Engineer: The target is a SiaC family regulatory phosphoprotein domain-containing protein from Salinivirgaceae.

Target sequence: MQTLHIDGTKVSPEVELNPKEGIFYFRGTSMSEDAVGFYMPIIDWLKAYAEKPNPKTHVTFHLTYFNTASSKLLWEIMILLQEIYKGGHDVKIDWVFQDEDEDMEEAGEIYAERMDIPVNLIINED

Starting minibinder sequence: NNNDVAKFDFDDLIDSEVVSAYEEDGAVYIELVAKKTGETLLVREDEDEIRITLDDGSVLIIPKDNEYYAFVLIVLKQKLKQ

Co-folded model of the target and the binder:
């Protein structure tokens, strides 16, 4: 499956989905007014990936902020990852948040509590 | 499988404005107005579930084991911080 790479902007995260190297991350800020337009290609990619996933899929989310429109699309991504996990493949999530960022910490705690996938909450002190 | 929850147009929740919010007896009460339609969403969140009452009197019940629970909870917390 080919790599999906999307450069980050001031309002949208950098995305790397690279099965050959085992690299999967979302990094930056997600506040685009067209969240559907940004995330739909990613969701389509993940649906295709889910048909023949790697034995291990380790995804890192390092978001400094995400708006309410992004929340729905991120949850759809989480559900796709959970479907891969329930299919018998190893999946885990690193949720990276900045020290003292209570909002991002709380979002990660909600995902960790509600998902079947292991979600690791990681404080970034840089 | 929660067909009633899946039929709800979450765009009304996402694109809404907080009119009021308060907490009482372990429950959070939020009044939202959908920006596109002017429809009122009356939200009650407690330790067991989220309830959304619509203008027509219908009620959407989202218990903790519903697949939309985490998404809805995150959106509500984001709304309270606007």
């Amino acid at each position: 499956m080919q790599t999906l790479h999307i450069d980050g902007t001031k309002v949208s995260p950098e995305v790397e989905l690279n099965p050959k190297e085992g690299i999967f991350y979302f990094r930056g800020t997600s506040m685009s007014e067209d969240a559907v337009g940004f995330y739909m290609p990613i969701i389509d990619w993940l649906k295709a990936y889910a048909e023949k996933p790697n034995p291990k899929t380790h995804v890192t989310f390092h978001l400094t902020y995400f708006n309410t429109a992004s929340s729905k699309l991120l949850w759809e991504i989480m559900i796709l990852l959970q479907e891969i996990y329930k299919g018998g493949h190893d999946v885990k999530i690193d949720w990276v948040f900045q020290d003292e960022d209570e909002d991002m910490e709380e979002a990660g705690e909600i995902y960790a509590e509600r998902m079947d996938i292991p979600v690791n909450l990681i404080i970034n002190e840089d | 499988n929660n067909n009633d929850v899946a039929k709800f147009d979450f765009d009304d929740l996402i694109d809404s404005e907080v009119v009021s919010a308060y907490e009482e007896d372990g429950a959070v009460y939020i009044e939202l107005v959908a920006k596109k339609t002017g429809e009122t969403l009356l939200v009650r969140e407690d330790e067991d579930e989220i309830r959304i009452t619509l203008d027509d009197g219908s009620v959407l019940i989202i218990p903790k084991d519903n697949e939309y629970y985490a998404f809805v909870l995150i959106v509500l917390k984001q709304k309270l911080k606007q």

Analyst: All structures and outcomes here come from comparing computed predictions, and none is measured.

Engineer: The first trial is Lys81→Arg, in the binder's second helix. The lysine rests against the target's Asp103 and forms a salt bridge with it. Is binding better after the swap, or not?

Analyst: Better, yes, in the prediction, and this design becomes the reference that later swaps build on. Arg81 keeps the contact and salt bridge with Asp103 and also pairs with the target's Glu106. Arginine's broad, positively charged tip probably spans these neighbouring acids more easily than lysine's does.

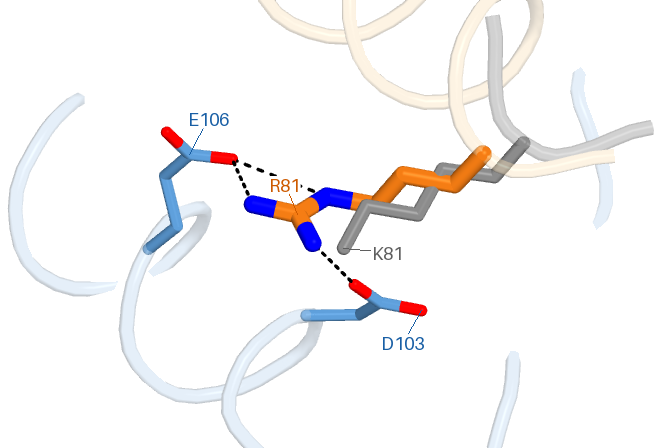
Lys81→Arg beside the target's Asp103 and Glu106, with the old side chain gray, the new one orange and target residues blue. Only one of the repeated predictions is pictured each time, with dashes for its possible hydrogen bonds; a bond that most other predictions lack is treated as absent in the text.

Engineer: Ile14, in the binder's first helix, lies against the target's Thr68, Ala69 and Lys72, and has a backbone hydrogen bond to Thr68. Leu42, in the binder's third strand, has no lasting target contact. What happens to binding with Ile14→Val and Leu42→Asp together?

Analyst: Predicted binding improves, and both swaps enter the reference. Val14 keeps the hydrogen bond and the packing on Thr68 and Ala69, but leaves Lys72, which now forms a salt bridge with the binder's Asp11. Asp42 makes no steady contact. The shorter valine may make room for that charge pair, but the swaps came together, so neither can take the credit.

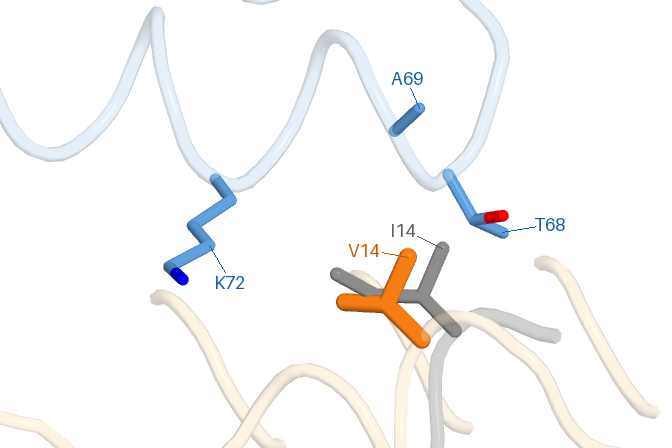
Ile14→Val with the target's Thr68, Ala69 and Lys72.

Engineer: Lys77, in the binder's second helix, leans on the target's Glu106 and makes a salt bridge with it. Should I expect Lys77→Leu to boost binding?

Analyst: No, expect about the same, and the reference stands. Leucine still touches Glu106 but cannot pair with its charge. That salt bridge seems dispensable, perhaps because the binder's Arg81 also engages Glu106.

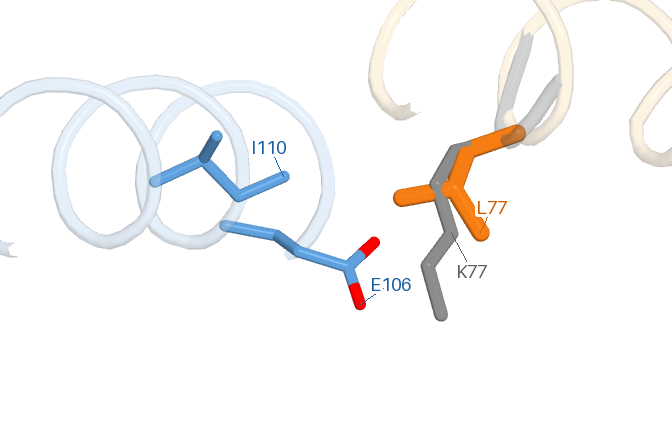
Lys77→Leu with the target's Glu106 and Ile110.

Engineer: Gln82, at the binder's C-terminus, only grazes the target's Thr68. Is binding better after Gln82→Glu?

Analyst: Not better; it is predicted to be essentially unchanged, so the reference keeps glutamine. Glu82 just brushes the target's Tyr65 and Thr68. The new charge gains no partner, and the position is probably too peripheral to matter much.

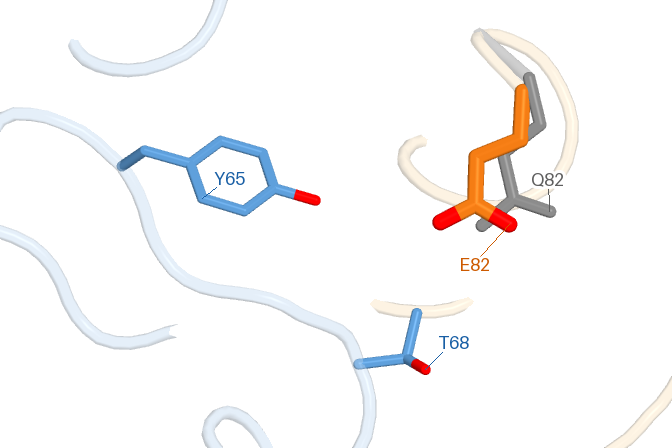
Gln82→Glu with the target's Tyr65 and Thr68.

Engineer: The binder's Arg81 sits against the target's Asp103 and bridges to both Asp103 and Glu106. What happens when the binder carries Arg81→Phe?

Analyst: Predicted binding deteriorates sharply, and arginine stays. Phe81 holds no steady contact with the target. An uncharged ring cannot replace the salt bridges, and taken with the lysine comparison, this suggests that the acidic patch wants a positive charge at this position.

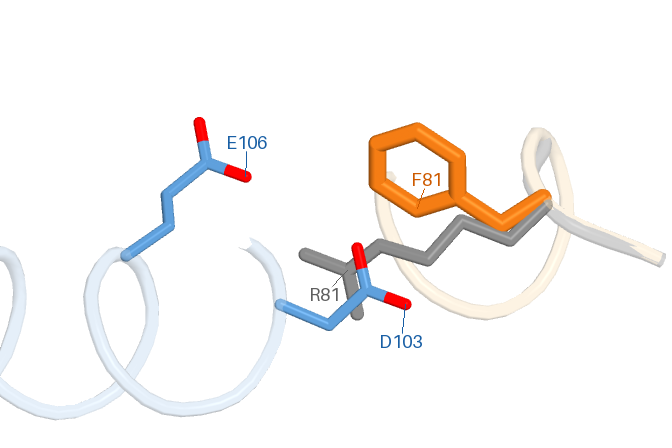
Arg81→Phe with the target's Asp103 and Glu106.

Engineer: The binder's Val14 nestles against the target's Thr68 and Ala69, with its backbone hydrogen-bonded to Thr68. Should I expect a boost from Val14→Asn?

Analyst: No, expect a steep decline, so valine remains. The prediction finds no reliable placement for this binder, which leaves no new contacts to interpret. Asparagine is polar and a poor helix former, so it may suit neither the binder's helix nor the small nonpolar surface that isoleucine and valine both cover.

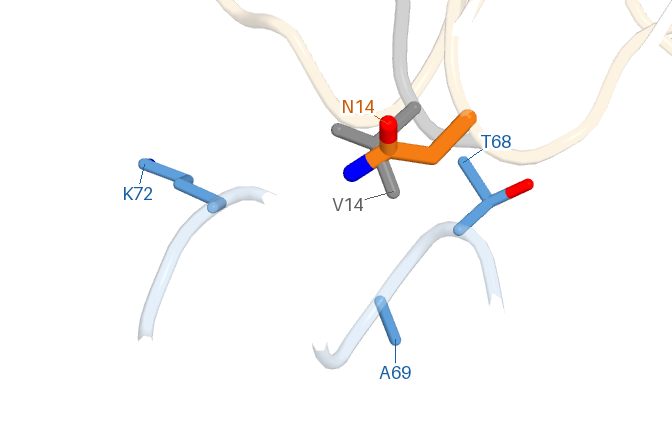
Val14→Asn with the target's Thr68, Ala69 and Lys72.

Engineer: Lys64 sits in a binder loop, lying along the target's Arg114 and making a backbone hydrogen bond to it. Is binding better after Lys64→Trp, or not?

Analyst: It's much worse in the prediction, and the swap is dropped. Trp64 hardly reaches Arg114 and the hydrogen bond is gone, although the binder's Tyr68 now meets the target's Trp75. Since a backbone bond is lost through a side-chain change, the bulky ring probably shifts the loop.

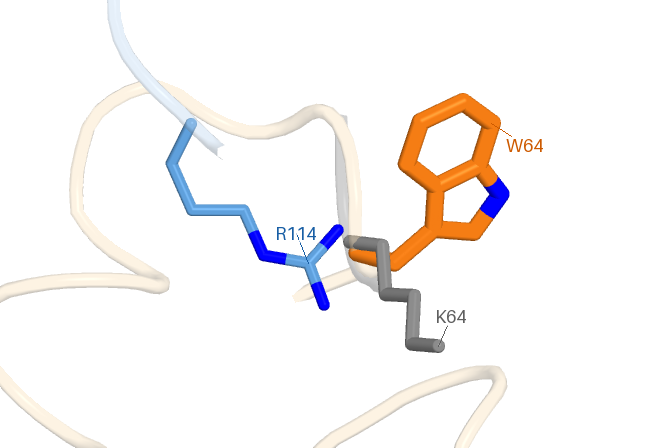
Lys64→Trp with the target's Arg114.

Engineer: The binder's Lys77 touches the target's Glu106 and pairs with its charge. Its neighbour Gln78 rests on the target's Thr68 and hydrogen-bonds to Ser71 and the backbone of Phe66. What happens with Lys77→Asn and Gln78→His together?

Analyst: Computed binding falls a long way, and neither swap is kept. Asn77 still touches Glu106, with a hydrogen bond replacing the salt bridge. His78 lies against Phe66 and Thr68 but loses the glutamine's hydrogen bonds. Because leucine is tolerated at position 77, I suspect the histidine, though this trial cannot separate them and asparagine could also weaken the helix.

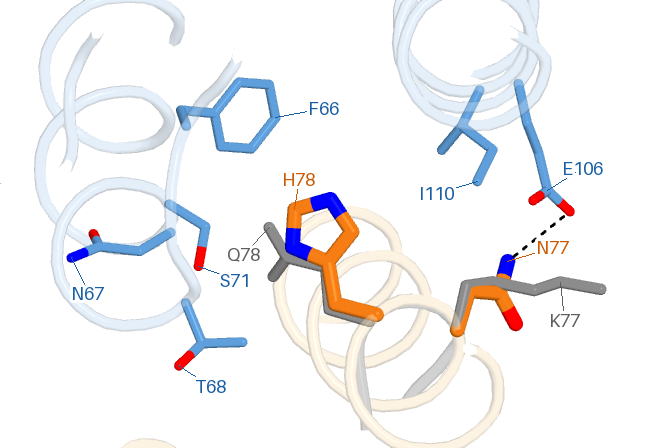
Lys77→Asn and Gln78→His with the target's Phe66, Asn67, Thr68, Ser71, Glu106 and Ile110.

Engineer: Val75, in the binder's second helix, makes only glancing contact with the target's Thr68 and Ser71. Should I expect Val75→Ile to boost binding?

Analyst: No, expect a decline; the reference keeps valine. Ile75 does settle against Thr68, so the contacts don't explain the loss. The extra methyl group may crowd a tight spot.

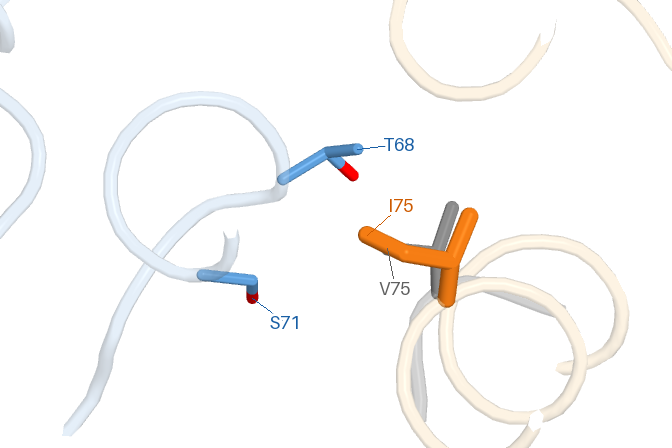
Val75→Ile with the target's Thr68 and Ser71.

Engineer: Lys79, a turn further along that binder helix, scarcely touches the target's Thr68. Is binding better after Lys79→Leu?

Analyst: Better, yes, as modelled, and Leu79 joins the reference. It packs against Thr68, and the binder's Val75 now does too. Leucine favors helices and offers a nonpolar surface for threonine's methyl group, so it probably closes the packing around Thr68 better than the flexible, charged lysine.

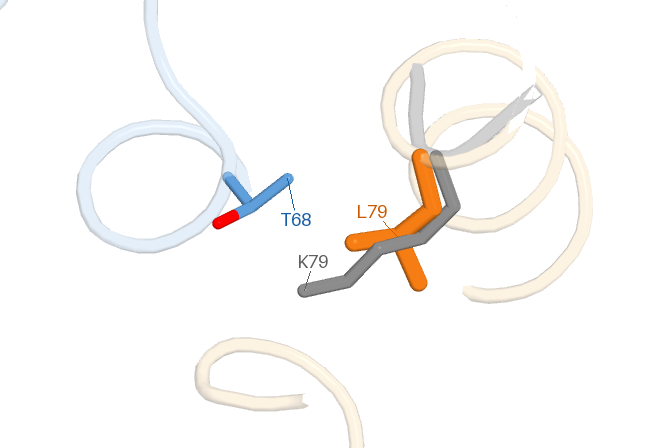
Lys79→Leu with the target's Thr68.

Engineer: The binder's Gln78 lies on the target's Thr68, with hydrogen bonds to Ser71 and the Phe66 backbone. What happens to binding with Gln78→Tyr alone?

Analyst: Predicted binding deteriorates badly, so glutamine stays. Tyr78 touches the target's Tyr65 and Thr68 and hydrogen-bonds to Tyr65, but the original hydrogen bonds disappear. The binder's Val75 and Leu79 also come off Thr68, while its Tyr68 picks up the target's Trp75. Glutamine's slim amide can both donate and accept hydrogen bonds, and apparently fits here in a way that neither the tyrosine nor the histidine ring reproduces.

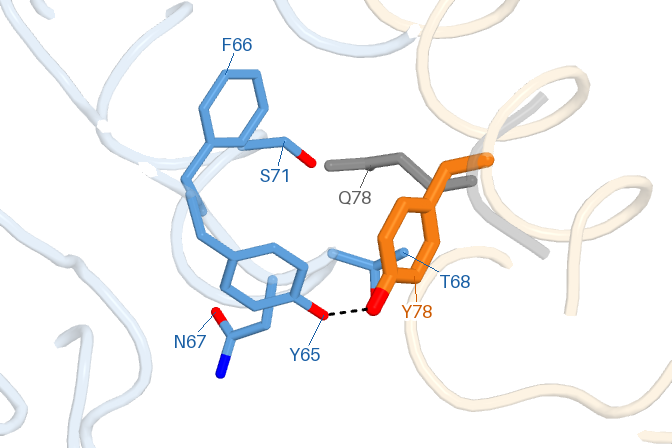
Gln78→Tyr with the target's Tyr65, Phe66, Asn67, Thr68 and Ser71.

Engineer: Asp11, in the binder's first helix, forms a salt bridge with the target's Lys72. Should I expect a boost from Asp11→Ala?

Analyst: No, a decline is likely, and the aspartate is retained. Ala11 has no persistent target contact. The binder's Phe10 now leans on Lys72, and its Tyr68 on the target's Trp75 and Ile79, but that packing seems not to make up for the lost charge pair.

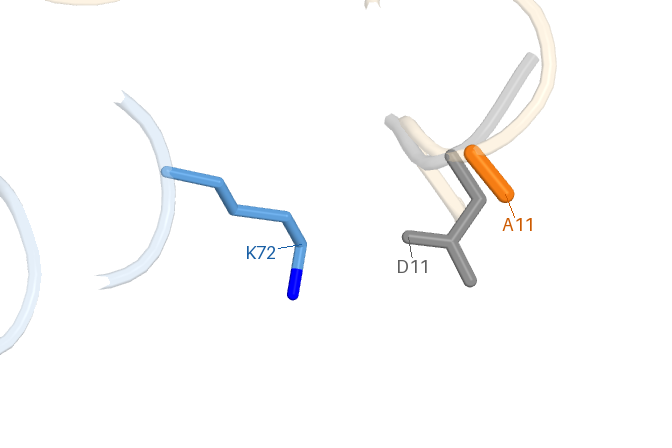
Asp11→Ala with the target's Lys72.

Engineer: Ala70, in the binder's second helix, tucks against the target's Trp75 and Arg114. Is binding better after Ala70→Val, or not?

Analyst: Not better. It's predicted to be worse, and alanine stays. Val70 keeps those contacts and reaches the target's Tyr111, but the binder's Tyr69 loses touch with Arg114. The branched side chain may be too large for the space, and it also suits a helix less well.

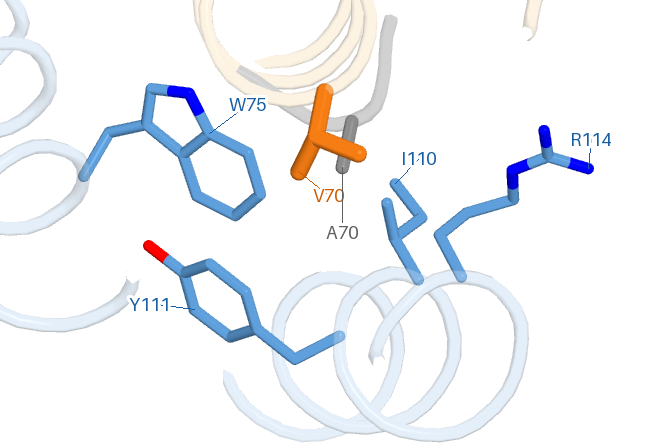
Ala70→Val with the target's Trp75, Ile110, Tyr111 and Arg114.

Engineer: Asp12, in the binder's first helix, has no regular contact with the target. What happens when the binder carries Asp12→Phe?

Analyst: Binding probably stays level in the prediction, and the reference is unchanged. Phe12 makes no steady contact either, though the binder's Tyr68 comes to rest on the target's Trp75. Unlike its neighbour Asp11, this side chain seems to lie outside the interface, where a hydrophobic ring has no target surface to cover.

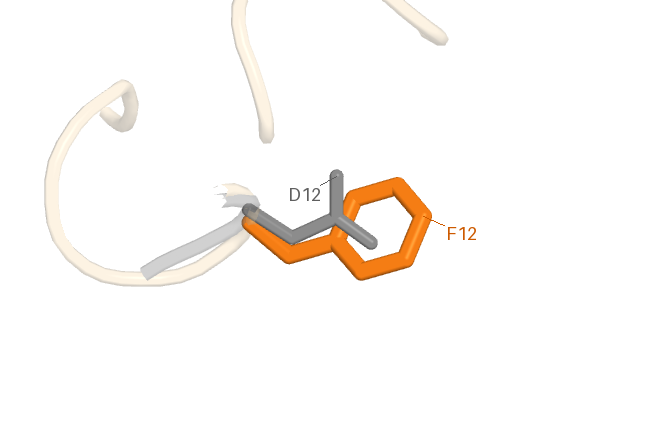
Asp12→Phe, with no target residue near enough to be drawn.

Engineer: Back at the binder's Ala70, against the target's Trp75 and Arg114, should I expect Ala70→Gln to boost binding?

Analyst: No, expect a large decline, so the swap is discarded. Gln70 touches the target's Ile110 and Arg114 but no longer Trp75. The binder's Lys64 and Tyr69 stop packing on Arg114, and its Glu67 loses a backbone hydrogen bond to Trp75. Glutamine is comfortable in helices, so size is the likelier problem shared with valine: a larger side chain appears to push the neighbouring contacts apart.

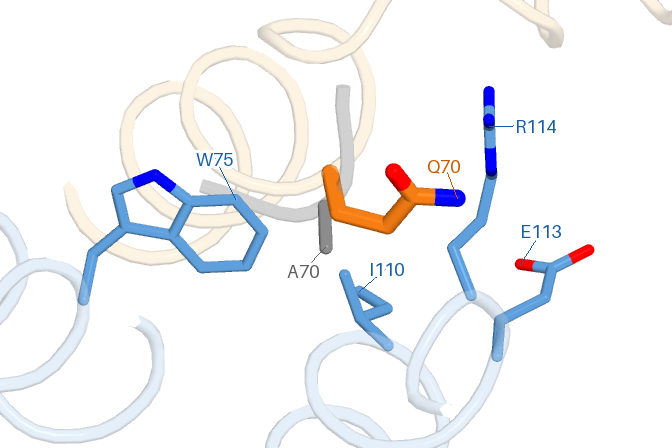
Ala70→Gln with the target's Trp75, Ile110, Glu113 and Arg114.

Engineer: Phe71, in the binder's second helix, lies across the target's Ser71, Lys72 and Trp75. Is binding better after Phe71→Leu?

Analyst: Not better; the prediction is about the same, and phenylalanine stays. Leu71 covers the same residues. The binder's Ala70 loses contact with Trp75, while its Phe10, Tyr68 and Gln78 gain packing on the target's Lys72, Trp75 and Phe66, respectively. Hydrophobic bulk seems to be enough here, with or without a ring.

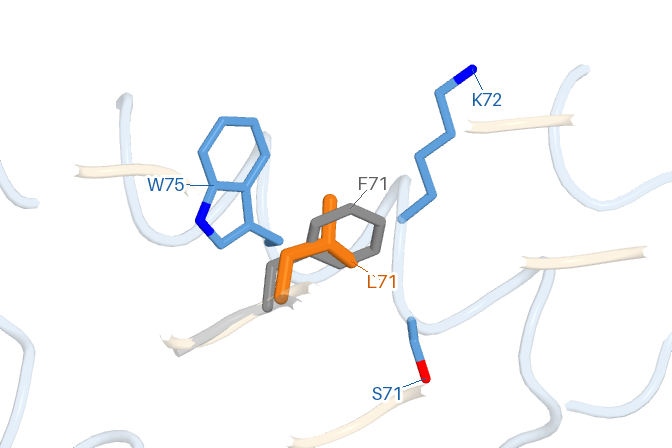
Phe71→Leu with the target's Ser71, Lys72 and Trp75.

Engineer: Which design comes out best overall?

Analyst: The one carrying Ile14→Val, Leu42→Asp, Lys79→Leu and Lys81→Arg. It is predicted to bind far better than the starting design, with a confidently modelled interface.

Final sequence: NNNDVAKFDFDDLVDSEVVSAYEEDGAVYIELVAKKTGETLDVREDEDEIRITLDDGSVLIIPKDNEYYAFVLIVLKQLLRQ

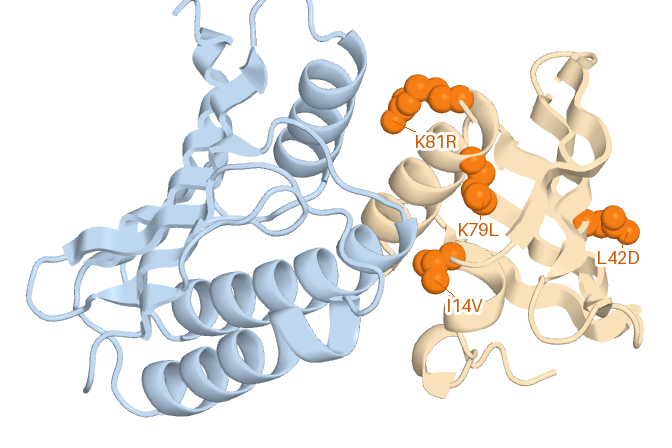
The whole final complex, with the target pale blue, the binder pale orange and the side chains that differ from the start as orange spheres.

Engineer: What does this target want from a binder?

Analyst: The predictions favor a helix with a closely fitted nonpolar face, flanked by complementary charges. On that binder helix, they favor a small alanine at 70 against the target's Trp75 and Arg114, phenylalanine or leucine at 71, and valine at 75 with leucine at 79 against the target's Thr68. The binder's Leu73 and Ile74 both pack on the target's Ile110, with Ile74 also reaching Phe66 and Tyr111, though neither was varied.

For polar contacts, they favor glutamine at binder position 78 for the target's Ser71 and Phe66 backbone, arginine at 81 for its Asp103 and Glu106, and aspartate at 11 for its Lys72. They also favor a compact nonpolar residue at binder position 14, and keeping Lys64 in the loop beside the target's Arg114.

Binder positions 12, 77 and 82 tolerate the single swaps tried, without gain. The predictions argue against larger side chains at 70 and 75, aromatic rings at 64, 78 and 81, asparagine at 14, and removing the charge at 11. Extra contact alone is a poor guide, especially when it displaces hydrogen bonds or packing nearby.